Our target is a MarR family winged helix-turn-helix transcriptional regulator from Brevundimonas sp.: MSIETELRADVAPVSAGRRRDAVLAALEIFRALDVGITTNNIVTFLYLCENEGISVTELAALAGLNPATASRSIRSLAAPGARWSLPPHLGLIEVLGYGASRNSKTLRLTPLGVEVRDRVNALIEQGVRIES

Our starting binder is a 113-residue nanobody, numbered sequentially along its chain: DVQLQASGGGSVQAGGSLRLSCVASQNISRFKFMGWYRQVPGSQRERVALIKGDDADYAGSVEGRFTISRDNAKNSIYLQMNNLKPEDSAVYYCRAIGLRSYWGQGTQVTVSS

The site pairs acidic side chains with a nonpolar patch. The target's Glu58 forms a salt bridge with the binder's Arg47, its Ala61 and Leu62 lie against CDR1, and its stretch from Glu50 to Glu52 makes hydrogen bonds with CDR3. Every structure and binding effect here is computed, not measured in a laboratory.

We begin by changing the binder's Lys32 to Arg and Tyr58 to Val. The predicted outcome is a large loss of binding. Lys32, in CDR1, rests on the target's Ala61 and Leu62, while Tyr58, in CDR2, grazes its Asn103. The variant cannot be placed reliably, so we cannot say which change is responsible. The starting sequence remains the parent, our best design so far.

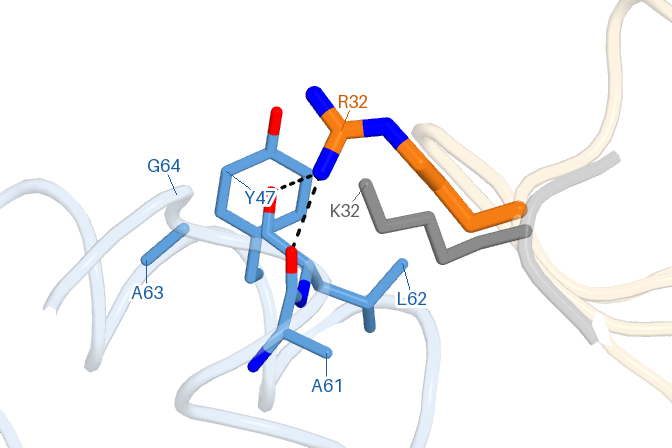
Lys32 to Arg near the target's Ala61 and Leu62, with the old side chain gray, the new one orange and target residues blue. The close-ups each come from a single predicted structure, whose polar contacts are dashed; the text counts only contacts that most of the models share.

Now take Lys32 to Phe alone. Predicted binding decreases. The ring meets the same target residues, Ala61 and Leu62, so the contacts do not explain the loss. We keep lysine.

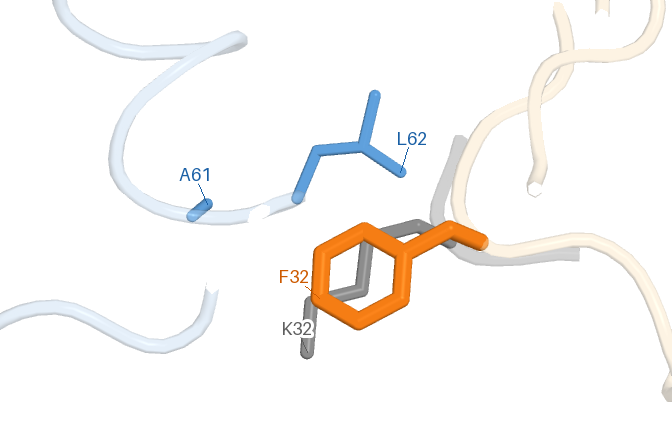
Lys32 to Phe beside the target's Ala61 and Leu62.

In CDR2, we change Leu50 to Ile. In this design, modelled binding is stronger than in the parent. Either side chain lies against the target's Glu58, but the framework gains contacts: Tyr37 hydrogen-bonds to the backbone of target Gly53, and Arg47 reaches target Thr106 and the Asn103 backbone. Branching at the beta carbon, next to the backbone, may let these neighbours settle better. This becomes the parent.

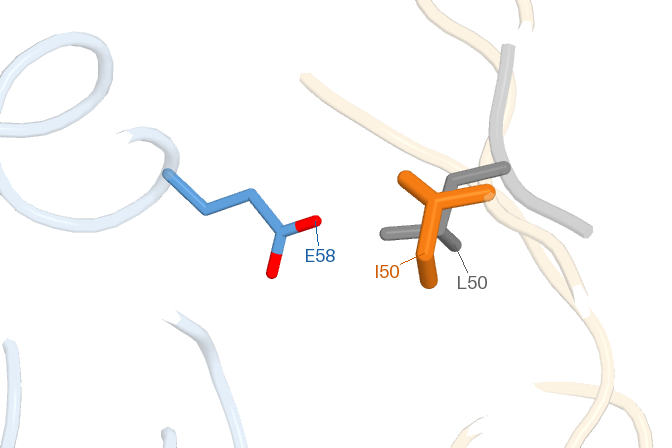
Leu50 to Ile beside the target's Glu58.

Moving to CDR3, we change Ile97 to Ala, Gly98 to Asp and Arg100 to Tyr. This design should bind far less tightly than the parent. There, Ile97 covers the target's Ile54 and Leu62, the Gly98 backbone bonds to its Asn51, and Arg100 lies along its Glu50. No dependable pose emerges, perhaps because the loop loses nonpolar bulk and turns more negative beside an acidic surface. We discard it.

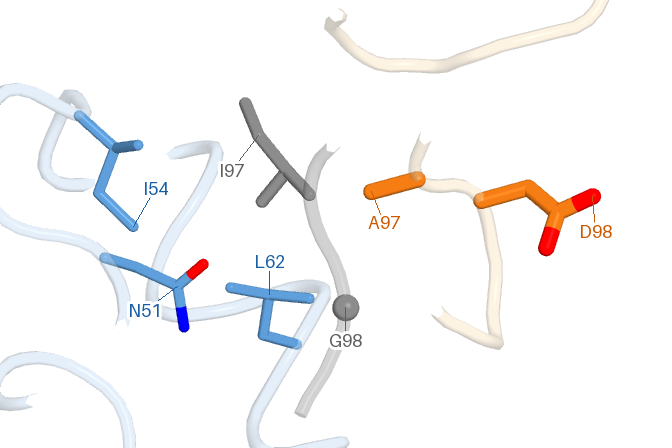
Ile97 to Ala and Gly98 to Asp, with the target's Asn51, Ile54 and Leu62.

Next come the binder's Tyr58 to Glu and Leu99 to Arg. Binding is expected to increase relative to the parent. Position 58 gives up a backbone hydrogen bond to target Asn103, and where Leu99 leaned on target Tyr47, arginine only brushes Tyr47, Glu50 and Asn51. Binder Arg47 also loses its bond to the Asn103 backbone. The gain may be electrostatic: arginine adds positive charge, and the binder's Asp57 no longer sits near the target's like-charged Glu58. Both changes carry forward.

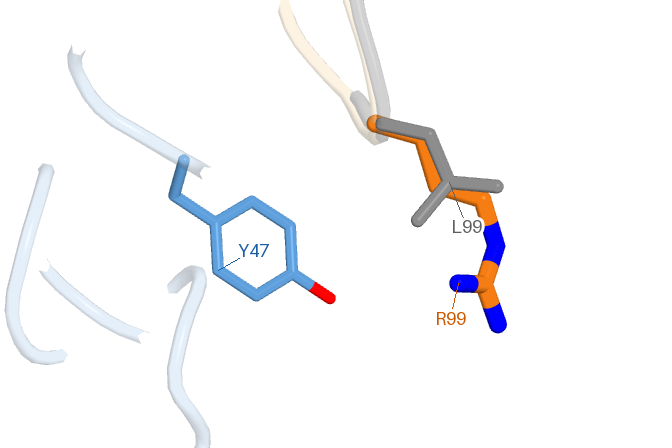
Leu99 to Arg beside the target's Tyr47.

Within CDR3, we try Arg99 to Asn, Arg100 to His and Ser101 to Asp. The computed outcome is a large loss of binding. In the parent, both arginines sit near target Glu50, and Ser101 hydrogen-bonds to that residue's backbone and to Asn51. The variant's placement is uncertain, but swapping positive charge for negative here plausibly brings repulsion. The parent stays.

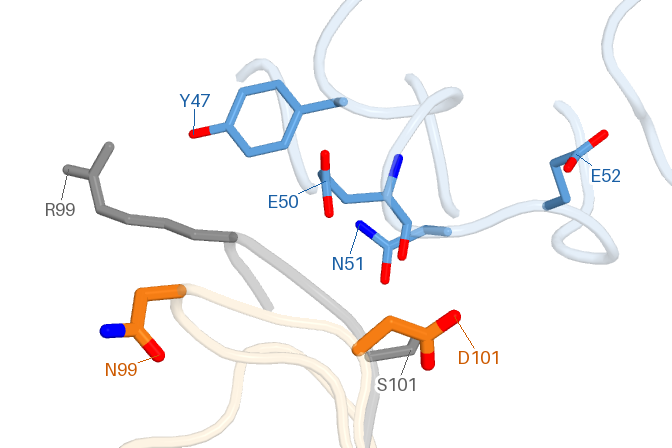
Ser101 to Asp and Arg99 to Asn, overlaid on the parent's pose by the target's Tyr47, Glu50, Asn51 and Glu52.

Back in CDR2, we change Ile50 to Thr, Gly53 to Asp and Ala56 to Gly. Predicted binding increases. Threonine still touches the target's Glu58 and adds a hydrogen bond to it, although binder Tyr37 loses its bond to target Gly53. Binder positions 53 and 56 make no lasting target contact before or after. We cannot divide the credit, and all three changes enter the parent.

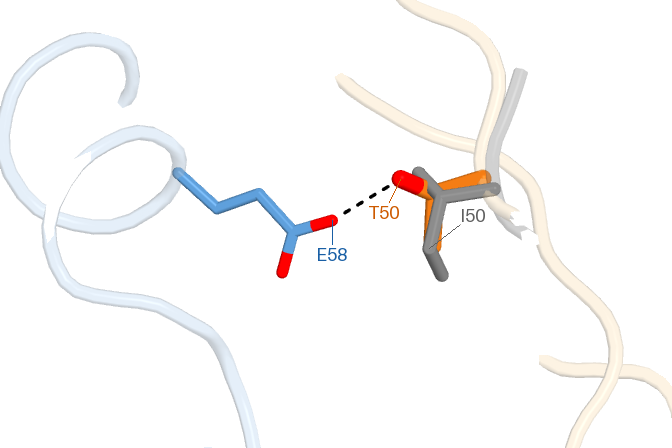
Ile50 to Thr beside the target's Glu58.

What about Thr50 to Asn? Here, modelled binding is far weaker than in the parent. Asparagine also touches and hydrogen-bonds to target Glu58, so the contacts offer no explanation. Shape may matter more, since asparagine, like leucine, lacks a beta branch. Threonine stays.

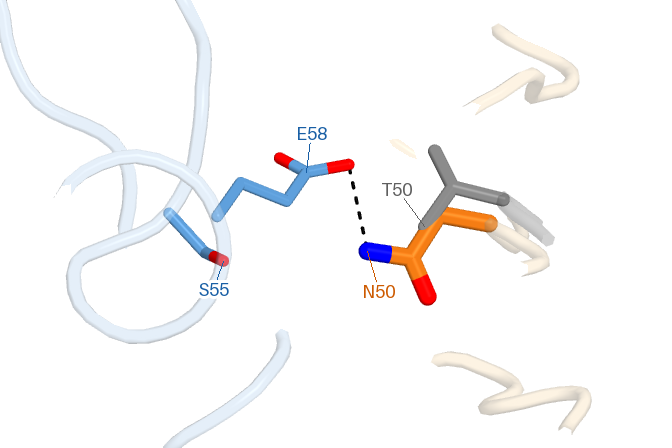
Thr50 to Asn, with the target's Ser55 and Glu58.

Consider Ile97 to Arg with Arg100 to Asp, in CDR3. This design should bind much less tightly than the parent. It has no reliable pose, but the parent's geometry would put a charge against the target's nonpolar Ile54 and Leu62, and an acid beside its Glu50. Either could be costly, and we keep neither.

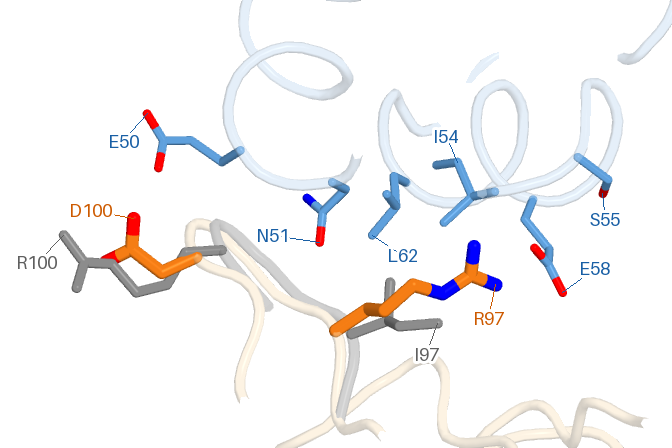
Ile97 to Arg and Arg100 to Asp, overlaid on the parent's pose near the target's Glu50, Ile54 and Leu62.

In CDR1, we change Phe33 to Ser. Binding is expected to fall sharply relative to the parent. The phenyl ring spans the target's Glu58 and Ala61, a stretch of helix that a small polar serine probably cannot cover. No convincing complex is found, and we retain phenylalanine.

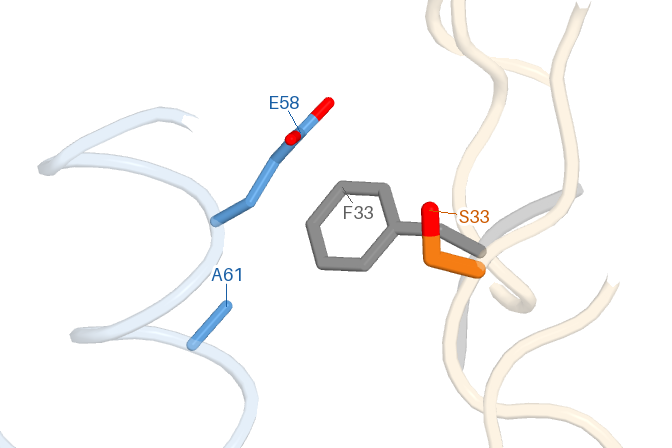
Phe33 to Ser, overlaid on the parent's pose beside the target's Glu58 and Ala61.

Our next design combines Arg95 to Lys, Gly98 to Ser and Arg99 to Gln in CDR3. The predicted outcome is a large loss of binding. In the parent, Arg95 hydrogen-bonds to the backbone of target Glu52, and Gly98 to target Asn51. Lysine may lack the reach, serine may strain the loop, and glutamine removes a charge, but without a trustworthy pose these remain guesses. The parent stands.

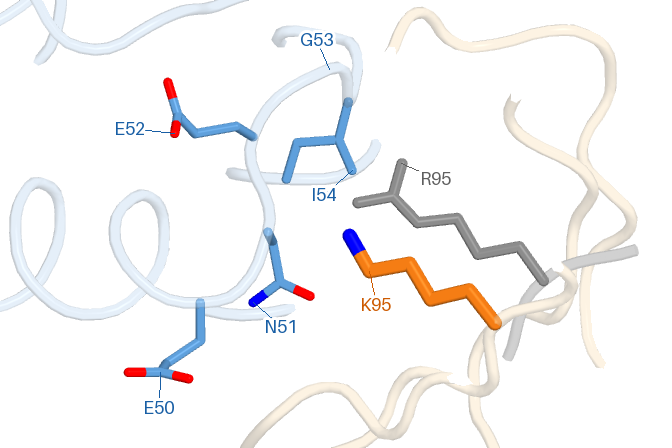
Arg95 to Lys beside the target's Glu50 through Ile54.

Now we change the binder's Thr50 to Val and its Glu58 to Pro. Predicted binding goes up. Valine has threonine's shape without the hydroxyl, so it stays against target Glu58 but drops the hydrogen bond. Proline, like the glutamate it replaces, has no steady target partner. In the framework, Tyr37 settles on target Gly53 and regains its backbone bond, while Gln44 bonds to target Arg108. A compact valine, a stiffer backbone or one less acid could each help. This is our new parent.

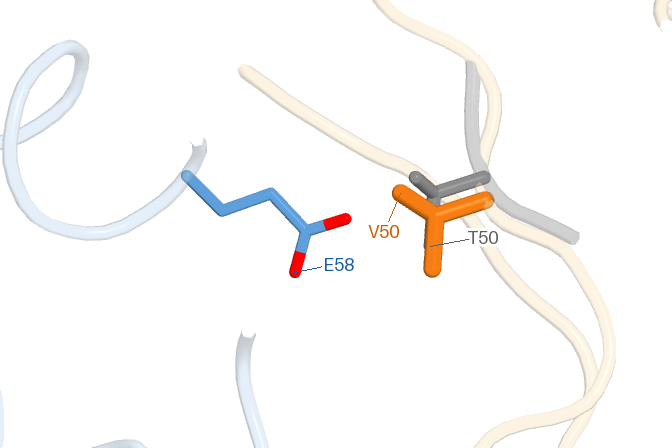
Thr50 to Val beside the target's Glu58.

Returning to CDR3, we try Arg95 to Tyr and Gly98 to Tyr. Modelled binding is far weaker than in the parent. The original residues fit closely against the target's Asn51 and Glu52, where two aromatic rings may find no room. The variant cannot be positioned with confidence, and we set it aside.

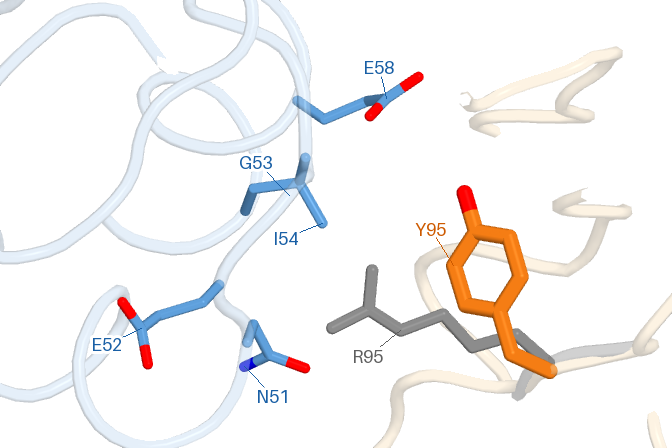
Arg95 to Tyr, overlaid on the parent's pose near the target's Asn51 through Ile54 and Glu58.

In the same loop, take Arg95 to His, Arg99 to Tyr and Arg100 to Leu. This design should bind far less tightly than the parent. His95 loses the bond to target Glu52 and only skims Asn51 and Ile54, Tyr99 finds no stable partner, and Leu100 trades target Glu50 for a faint touch on Leu62. The binder shifts, its Tyr37 bonding to target Glu58 instead of Gly53 and its Lys32 leaving Leu62. Removing three arginines probably weakens attraction to this acidic site. We keep the parent.

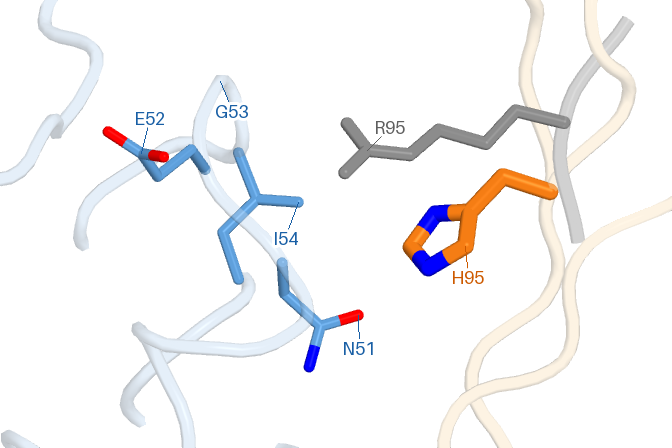
Arg95 to His beside the target's Asn51 through Ile54.

Now take the binder's Ile97 to Gly alone. Binding is expected to drop steeply relative to the parent. Isoleucine fits against the target's Ile54 and Leu62, whereas glycine scarcely reaches Asn51 and Leu62. Binder Phe33 trades target Ala61 for Ile54, and Gln44 loses its bond to target Arg108. This suggests that the isoleucine supports the surrounding interface too, and it stays.

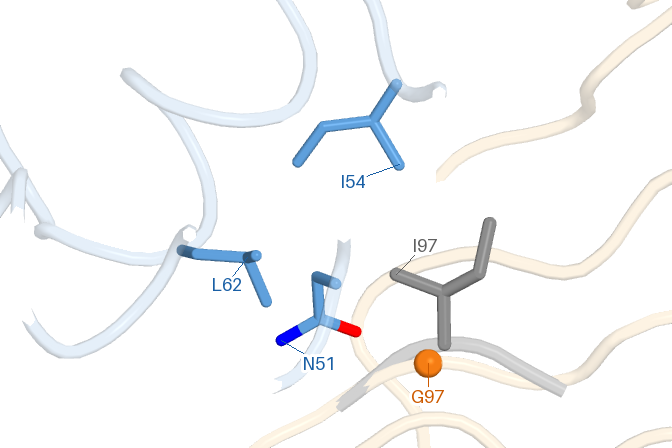
Ile97 to Gly, with the target's Asn51, Ile54 and Leu62.

The best design overall carries Val50, Asp53, Gly56, Pro58 and Arg99, and is predicted to bind far better than the start, with a confidently modelled interface: DVQLQASGGGSVQAGGSLRLSCVASQNISRFKFMGWYRQVPGSQRERVAVIKDDDGDPAGSVEGRFTISRDNAKNSIYLQMNNLKPEDSAVYYCRAIGRRSYWGQGTQVTVSS

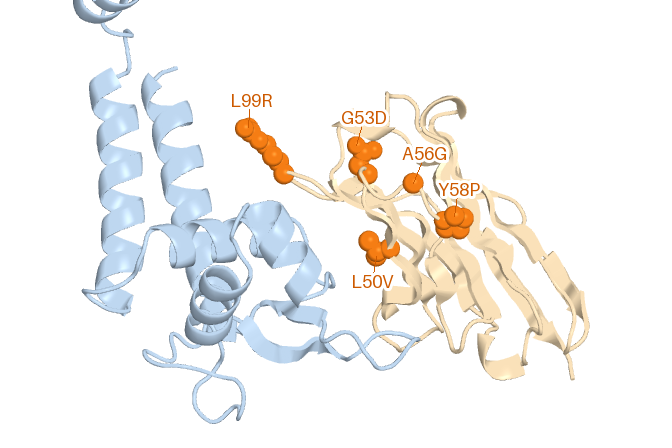
The final complex, with the target pale blue, the binder pale orange and side chains that differ from the start as orange spheres.

So what does this target want? The predictions favor nonpolar bulk at binder Phe33 and Ile97, covering the target's Ile54, Ala61 and Leu62, with lysine preferred to phenylalanine at position 32. Against target Glu58, they favor a beta-branched residue at binder position 50, which need not make a hydrogen bond, alongside the Arg47 salt bridge. The framework's Tyr37, Gln44, Glu46 and Val62 extend the modelled interface, though, like Arg47, they are never varied.

Around the target's Glu50 to Glu52, the predictions favor a positive CDR3, with arginines at 95, 99 and 100 and the small Gly98 and Ser101 making backbone hydrogen bonds, although that evidence comes from combined changes. They argue against shrinking Phe33 or Ile97, putting asparagine at 50, stripping CDR3 of its arginines, or crowding that loop with acids or rings.